Interviewer: The target is the antibiotic biosynthesis monooxygenase from Mycobacterium: MTVTVTLELRFKPEEVAAGRELMGRTLEVTRAFEGNVRTYTLVDADDEAHWLIYEIWESVEADDAYRAFRAGEGKVTQLPPLLAAPPVKTRYVDSDI

The starting antibody Fv is: VH: QVQLQQSDAELVKPGASVKISCKASGYSFIYHLLHWVKQKPEQGLEWIGYILAAKGDTKYNEKFKGKATLTADKSSSTAYMQLNSLTSEDSAVYFCKMEDTEYWGQGTTLTVSS VL: DIVMTQSQKFMSTSLGNRVSVTCKASQNVYKALAWFQQKPGQSPKTLIYSASYRYSGVPDRFTGSGSGTDFTLTINNVQSEDLAEYFCQQDLHLPITFGGGTKLEIK

Predicted starting complex, target first:
């Protein structure tokens, strides 16, 4: 069963350009990761520093494997210095409505 | 432990081609951008490009398009860089490097000599 | 291409001193700057990422500072093992580009 994950990012306003470049390379890996169905990069229309990474994974296990990768060897060490607040990750399942 | 082991030094003639290897261990090789960098004495470092082995996606410095070709073998966790139409300007030490980490290969010295 | 300039090719110092290596970018690279150390016959070793963050195992005497176009690597209490060449690198935009290097020597 597919799952949807959102990752909310709040960049420091002065770091948005650096964030954009870093995320471009970071998400290249995400889209290639086993079990990633699709990943969208969404930017708040009223706040260019507020992003939502919208990810669809084949299964909970695929998402768990990806998160373990990013917590360990795949850690994006350049990302935290660019953020105004910690990322917020939320996992969703489909609704029948 | 992460290790990037590069192939041995090469001595080749102008006009030839060479293929330098970079074998990764200790990491999920296919999920890391692997960069190649050229270093000439007294001329510094130049970025050649990167490969993402999971899908074979590459990016090249325009200066090296046509000169360098990056490939990878997922089953052996080995990246390759082929350099074509060699000239003395290609004599350098070449490094592989895993993106966003401290890990560099030990370097491969290429000498192009008549 | 973003040009990275290290205006001092050589610097001399004495053990225990403080030395600063500078790097200038031709355009704003924000904090997308790393510092590398390279000893003769060795591969580079990353010291600093994101302008000011040390990788694990890098001594506290190495500090990075700056943002935008002007960056500094400061080495406090210089030790004999710090004798090396130091490079800056930007990775904001492709192609990734490097400074020309600064060789640190003991006089």
């Amino acid at each position: 069963m597919t799952v949807t994950v959102t990752l909310e990012l709040r960049f420091k306003p002065e770091e948005v350009a650096a964030g954009r470049e870093l995320m471009g390379r970071t998400l290249e890996v995400t889209r290639a990761f086993e079990g990633n169905v699709r990943t969208y990069t969404l930017v708040d229309a009223d706040d260019e520093a507020h992003w939502l990474i919208y990810e669809i994974w084949e299964s909970v296990e695929a998402d768990d494997a990806y998160r373990a990768f990013r917590a360990g060897e795949g850690k994006v060490t350049q990302l935290p210095p660019l953020l105004a607040a910690p990322p917020v990750k939320t996992r969703y399942v489909d609704s029948d409505i | 432990q992460v290790q990037l082991q590069q192939s041995d030094a090469e001595l080749v003639k102008p006009g030839a081609s060479v293929k330098i290897s970079c074998k990764a261990s200790g990491y999920s090789f296919i999920y890391h951008l692997l960069h190649w960098v050229k270093q000439k004495p007294e001329q510094g470092l130049e970025w050649i490009g990167y490969i993402l082995a999971a899908k074979g996606d590459t990016k090249y410095n325009e200066k090296f398009k046509g000169k360098a070709t990056l490939t990878a073998d997922k089953s052996s966790s080995t990246a390759y860089m082929q350099l074509n139409s060699l000239t003395s300007e290609d004599s350098a030490v070449y490094f592989c490097k895993m993106e966003d980490t401290e890990y560099w290969g030990q370097g491969t010295t290429l000498t192009v000599s008549s | 291409d973003i040009v990275m300039t290290q205006s001092q090719k050589f610097m001399s110092t004495s053990l225990g001193n403080r030395v600063s290596v500078t790097c200038k970018a031709s355009q704003n690279v924000y904090k997308a700057l790393a510092w590398f150390q390279q000893k003769p016959g060795q591969s580079p070793k990353t010291l600093i990422y994101s302008a000011s963050y040390r990788y694990s195992g890098v001594p506290d005497r190495f500090t990075g500072s700056g943002s935008g176009t002007d960056f500094t690597l400061t080495i406090n209490n210089v030790q004999s093992e710090d004798l090396a060449e130091y490079f800056c690198q930007q990775d904001l935009h492709l192609p990734i580009t490097f400074g020309g290097g600064t060789k640190l020597e003991i006089k």

Where do they meet?

Designer: Mainly along the target helix carrying Ala18, Glu21, Arg25, Glu28 and Val29, and a stretch from Phe69 to Leu82. H: and L: mark the antibody's heavy and light chains, each numbered sequentially; target residues have no prefix. Every structure and change in binding here is a prediction, not a measurement.

Interviewer: What happens with H:Tyr31 to Leu plus H:Glu99 to Phe?

Designer: The tyrosine rests against Phe33 and Phe69 and hydrogen-bonds to the Glu34 backbone, while the glutamate forms a salt bridge with Arg25. Predicted affinity falls sharply. No reliable complex emerges, and either substitution could be responsible.

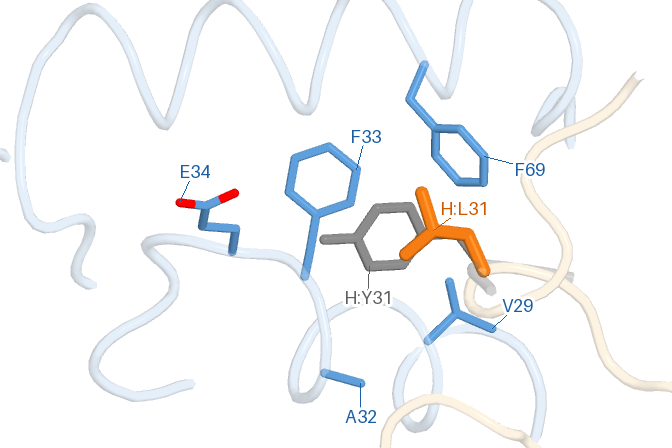
H:Tyr31 to Leu near Phe33, Glu34 and Phe69, with the old side chain gray, the new one orange and the target blue. The close-ups each come from a single predicted structure, whose polar contacts are dashed; the text counts only contacts that most of the models share.

Interviewer: And H:Tyr31 to Leu alone?

Designer: H:Glu99 stays, so only the residue touching Phe33, Glu34 and Phe69 changes. Predicted binding is again greatly reduced, and placement remains uncertain. Leucine probably cannot replace both an aromatic ring and a hydrogen-bonding hydroxyl.

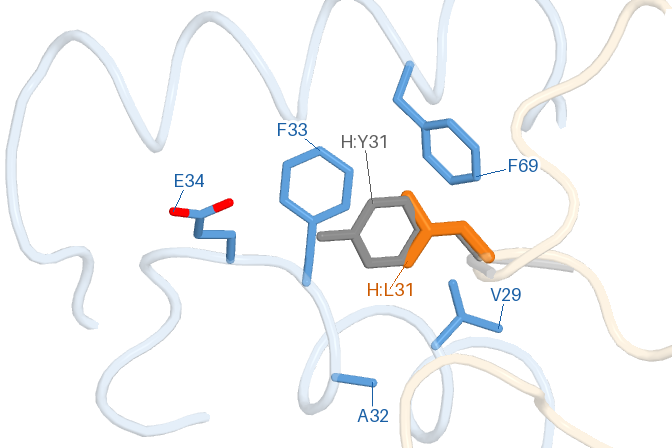
H:Tyr31 to Leu beside Phe33, Glu34 and Phe69.

Interviewer: What about H:Leu33 to Arg?

Designer: The leucine lies against Arg25 and Val29. The substitution is computed to be unfavorable. Arginine gains a salt bridge with Glu28, but leaves Val29 and brings positive charge beside Arg25, which likely outweighs the gain.

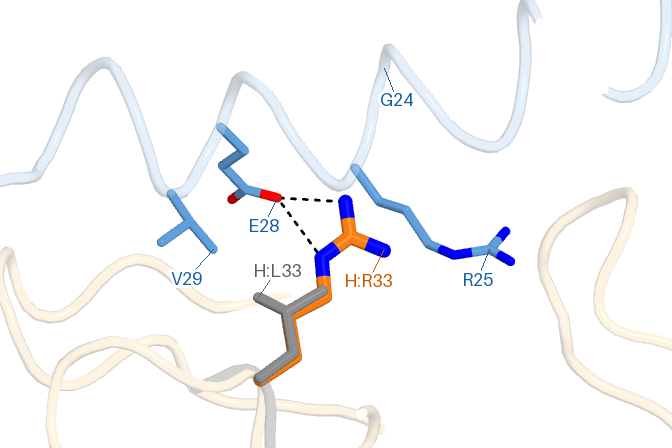
H:Leu33 to Arg with Arg25, Glu28 and Val29.

Interviewer: How does H:Leu52 to Tyr fare?

Designer: This leucine covers Glu28 and Val29. The predicted effect is strongly negative. The mutant has no dependable binding geometry; perhaps the ring is too large to fit against the helix.

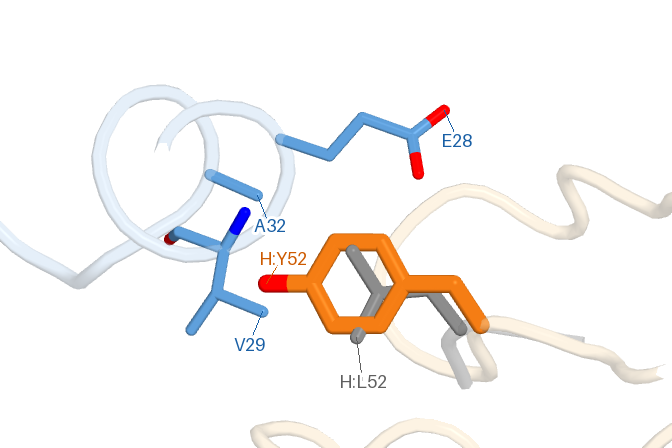
H:Leu52 to Tyr near Glu28, Val29 and Ala32.

Interviewer: Take L:Ala32 to Leu with L:His93 to Leu.

Designer: The alanine makes no consistent contact, and the histidine touches Glu21. Predicted affinity rises, so this mutant becomes the parent. L:Leu32 reaches Ala18 and Gln78, and L:Leu93 still meets Glu21. Added nonpolar packing may outweigh losing the L:Asp91 salt bridge to Arg25 and the L:Tyr30 contact with Glu14, though neither leucine can be credited separately.

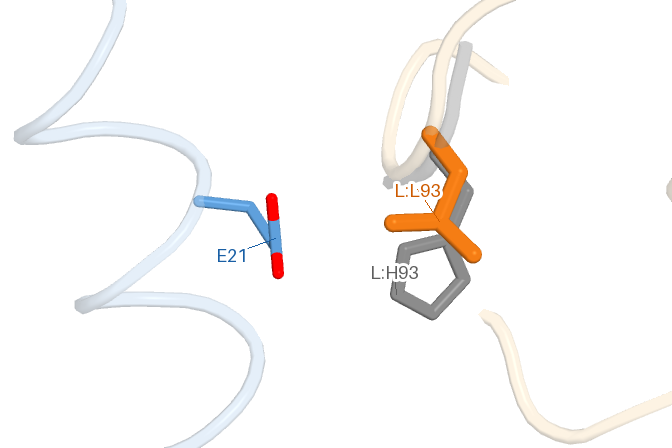
L:His93 to Leu beside Glu21.

Interviewer: What comes of H:Leu52 to Lys with L:Tyr30 to Phe?

Designer: The leucine sits on Glu28 and Val29, the tyrosine on Ala17 and Ala18. Together the substitutions are predicted to diminish binding greatly. With no trustworthy structure, the cause is unclear, although putting a charge against Val29 could be costly.

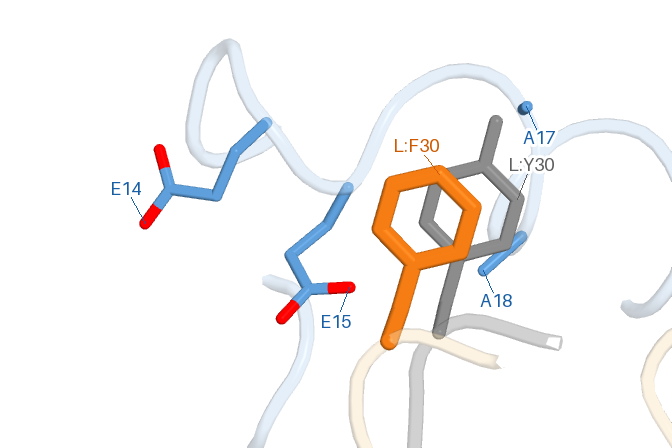
L:Tyr30 to Phe near Glu14, Glu15, Ala17 and Ala18.

Interviewer: And L:Tyr30 to Pro with L:Tyr53 to Ser?

Designer: The first ring covers Ala17 and Ala18, the second Pro81. Predicted binding is reduced. Proline touches Glu15 instead, serine has no lasting contact, and L:Leu92 leaves Glu21. The lost packing is a plausible cause.

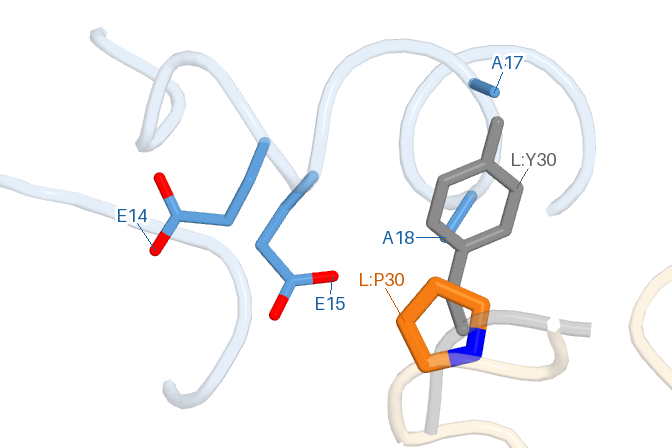
L:Tyr30 to Pro with Glu15, Ala17 and Ala18.

Interviewer: What does L:Leu92 to Phe do?

Designer: The leucine contacts Ala18 and Glu21. This substitution is predicted to boost binding and joins the parent. Phenylalanine keeps both contacts and adds Ala17, while L:Ser50 now meets Pro81. The small alanines probably leave a shallow nonpolar surface that a broad ring covers well.

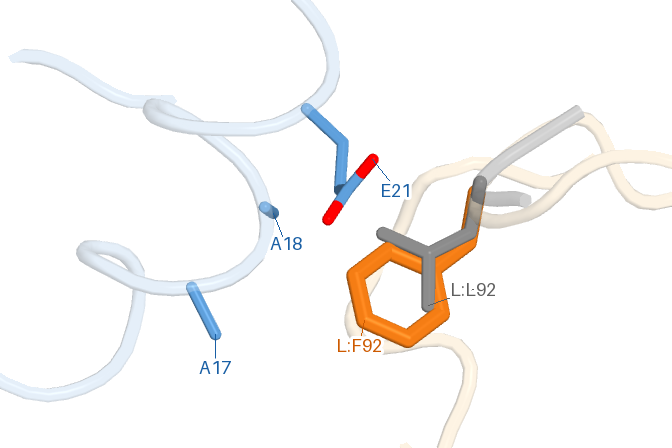
L:Leu92 to Phe beside Ala17, Ala18 and Glu21.

Interviewer: How about H:His32 to Glu with L:Asp91 to Asn?

Designer: The histidine lies against Phe69 and Glu73, hydrogen-bonding to the latter. The aspartate has hydrogen bonds with Arg25 and Gln78. Predicted affinity falls. Asparagine preserves those bonds, but the glutamate only grazes Phe69, Glu73 and Gly74. An acid beside Glu73 looks unsuitable, though removing a negative charge near Arg25 may also matter.

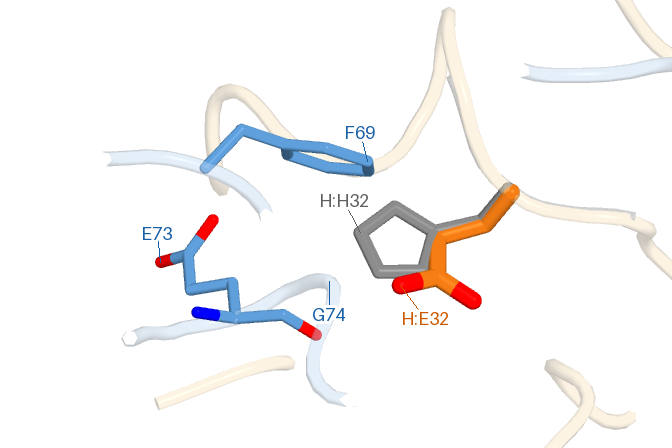
H:His32 to Glu near Phe69, Glu73 and Gly74.

Interviewer: And H:Ser28 to Leu with H:Leu52 to Asn?

Designer: The serine hydrogen-bonds to Glu73, and the leucine contacts Glu28 and Val29. The pair is computed to be highly unfavorable. H:Leu28 finds Phe69 and H:Asn52 bonds to the Glu28 backbone, but the original contacts go, as does the H:Tyr31 bond to Glu34. The new contacts apparently cannot compensate.

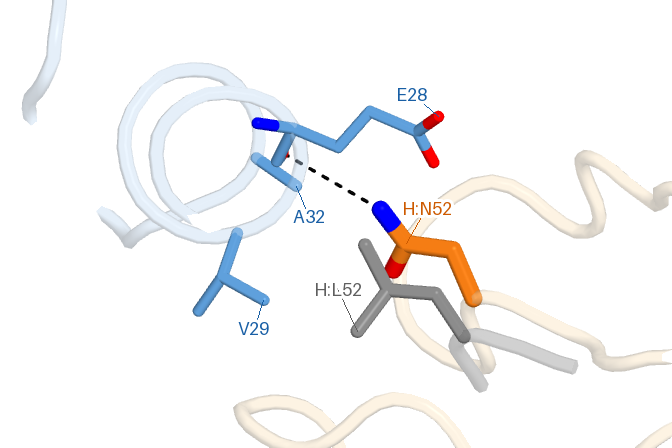
H:Leu52 to Asn with Glu28, Val29 and Ala32.

Interviewer: What about H:Tyr31 to Ile with L:Tyr30 to Arg?

Designer: The heavy-chain tyrosine engages Phe33, Glu34 and Phe69; the light-chain one, Ala17 and Ala18. Predicted affinity falls steeply. The model cannot place this mutant convincingly. That echoes leucine at H:31, although the arginine may contribute.

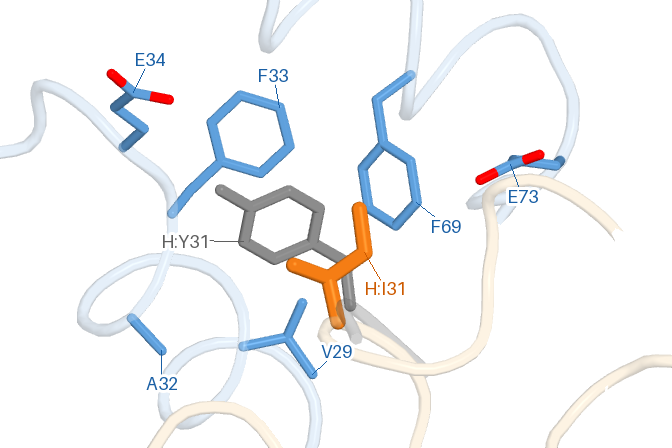
H:Tyr31 to Ile near Phe33, Glu34 and Phe69.

Interviewer: Consider H:Lys55 to Asp with L:Tyr30 to Val.

Designer: The lysine touches Ala32, and the tyrosine spans Ala17 and Ala18. The predicted effect is large and negative. Aspartate still touches Ala32, valine reaches only Ala18, and L:Tyr49 adds Gln78. These shifts hardly explain so large a drop; extra negative charge near Glu28 might contribute.

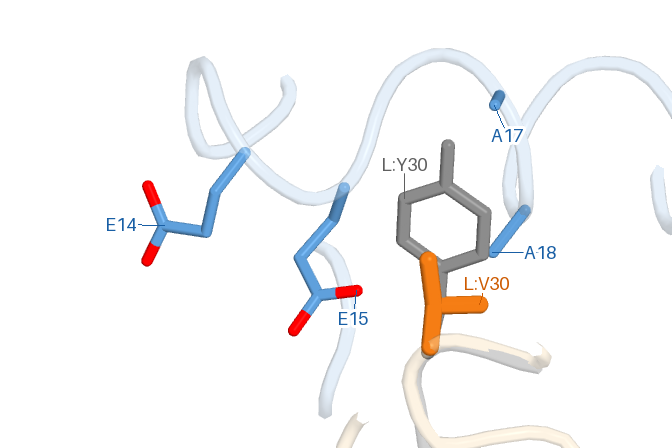
L:Tyr30 to Val beside Ala17 and Ala18.

Interviewer: What happens with L:Ser50 to Phe?

Designer: The serine sits against Pro81. Predicted binding is much reduced. The ring contacts Pro81 and Leu82, but L:Asp91 loses its hydrogen bond to Gln78, so the bulk may disturb the neighboring fit.

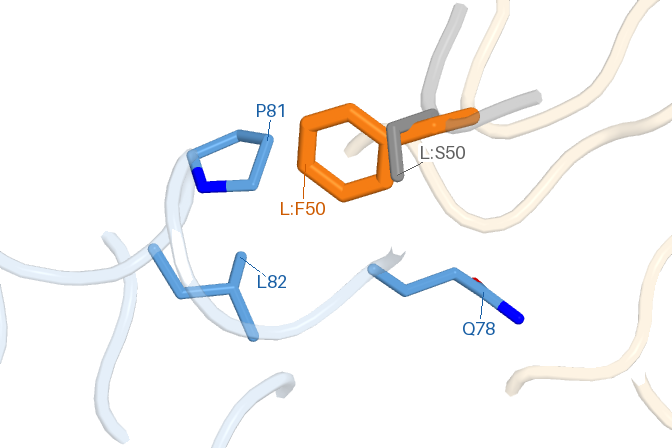
L:Ser50 to Phe with Gln78, Pro81 and Leu82.

Interviewer: And L:Tyr49 to Gly with L:Tyr53 to Glu?

Designer: These tyrosines touch Thr77 and Pro81, respectively. Predicted binding is essentially unchanged, and the parent stays. Neither replacement holds a contact, and L:Ser50 also leaves Pro81, suggesting that this edge contributes little.

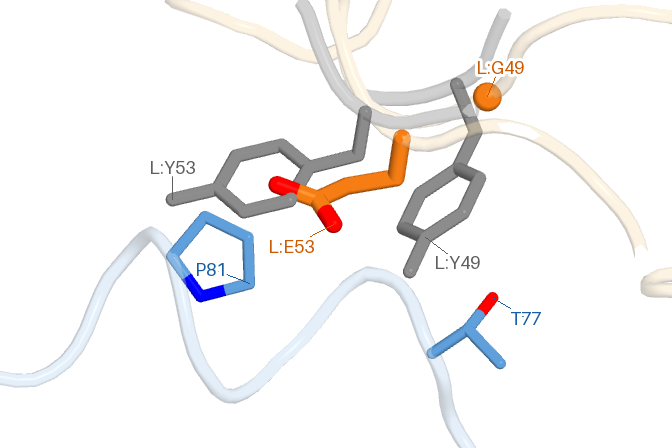
L:Tyr49 to Gly and L:Tyr53 to Glu near Thr77 and Pro81.

Interviewer: How does L:Ser50 to Ile fare?

Designer: Again the serine starts against Pro81. This is predicted to diminish binding, though less than phenylalanine. Isoleucine meets Gln78 and Pro81, and L:Lys31 now touches Glu15. Both larger residues add contacts yet fare worse, so space here is probably limited.

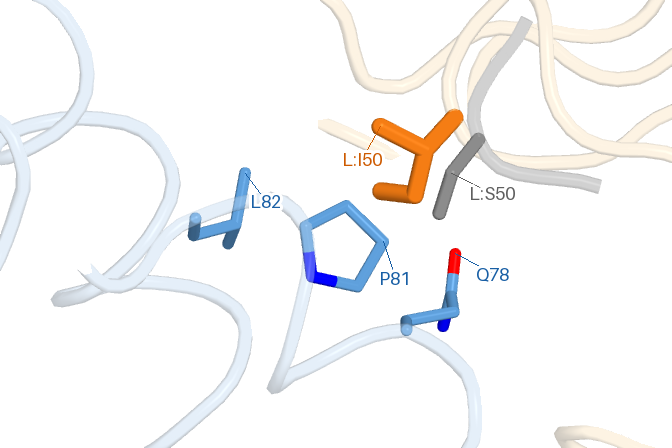
L:Ser50 to Ile beside Gln78, Pro81 and Leu82.

Interviewer: What about H:Ser28 to Thr with L:Lys31 to Ser?

Designer: The serine hydrogen-bonds to Glu73, and the lysine lies near the target's Lys12. Predicted binding is improved, making this the parent. Threonine keeps the Glu73 bonds, while L:Ser31 just brushes Glu15 and Leu82. Relief of repulsion between the lysines is a reasonable explanation, but threonine may also help.

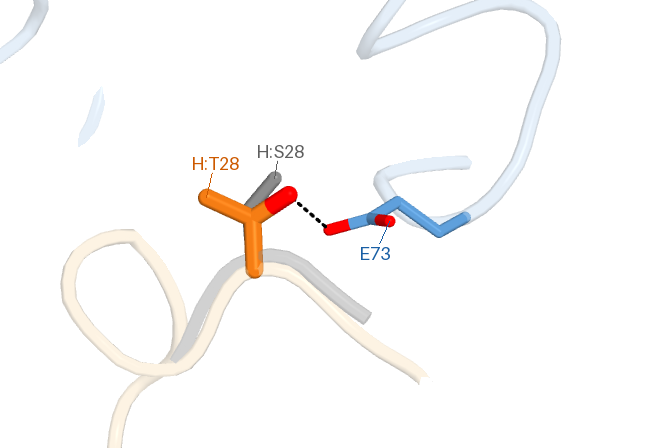
H:Ser28 to Thr beside Glu73.

Interviewer: And H:Thr28 to Ser with H:Thr101 to Glu?

Designer: H:Thr28 bonds to Glu73, whereas H:Thr101 has no regular partner. The predicted effect is about neutral, so the parent stands. Serine keeps the bonds and the glutamate only skims Glu73. L:Ser31 gains a hydrogen bond to Glu15 while H:Asp100 loses one to the Thr77 backbone, changes that may offset each other.

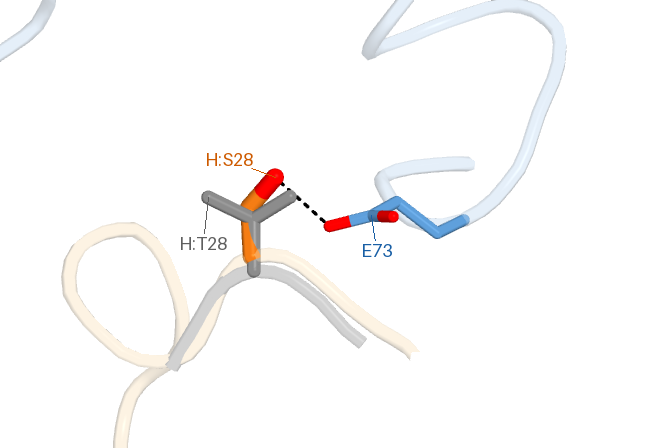
H:Thr28 to Ser beside Glu73.

Interviewer: Which design comes out best overall?

Designer: The one combining H:Ser28 to Thr, L:Lys31 to Ser, L:Ala32 to Leu, L:Leu92 to Phe and L:His93 to Leu. Its predicted binding is greatly improved over the start, with a confidently modelled interface. Its sequence is: VH: QVQLQQSDAELVKPGASVKISCKASGYTFIYHLLHWVKQKPEQGLEWIGYILAAKGDTKYNEKFKGKATLTADKSSSTAYMQLNSLTSEDSAVYFCKMEDTEYWGQGTTLTVSS VL: DIVMTQSQKFMSTSLGNRVSVTCKASQNVYSLLAWFQQKPGQSPKTLIYSASYRYSGVPDRFTGSGSGTDFTLTINNVQSEDLAEYFCQQDFLLPITFGGGTKLEIK

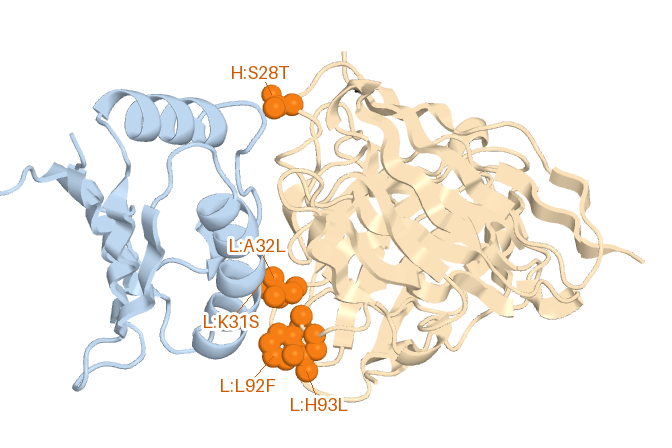
The final complex, with the target pale blue, the antibody pale orange and side chains that differ from the start as orange spheres.

Interviewer: So what does this target want from a binder?

Designer: The predictions favor nonpolar cover along the helix: leucines at H:33 and H:52 over Val29, and phenylalanine at L:92 over Ala17 and Ala18. They favor tyrosine at H:31, against Phe33 and Phe69, and a small residue at L:50.

Evidence from paired substitutions is less certain. It supports leucines at L:32 and L:93, tyrosine at L:30, and serine or threonine at H:28 with histidine at H:32 to bond with Glu73. The acids at H:99 and L:91 pair with Arg25 in the final model, while L:Tyr49 and L:Tyr53 appear dispensable.

The predictions argue against bulk at L:50 or H:52, an aliphatic replacement at H:31, and charges placed beside like charges at Arg25 and probably Lys12 and Glu73.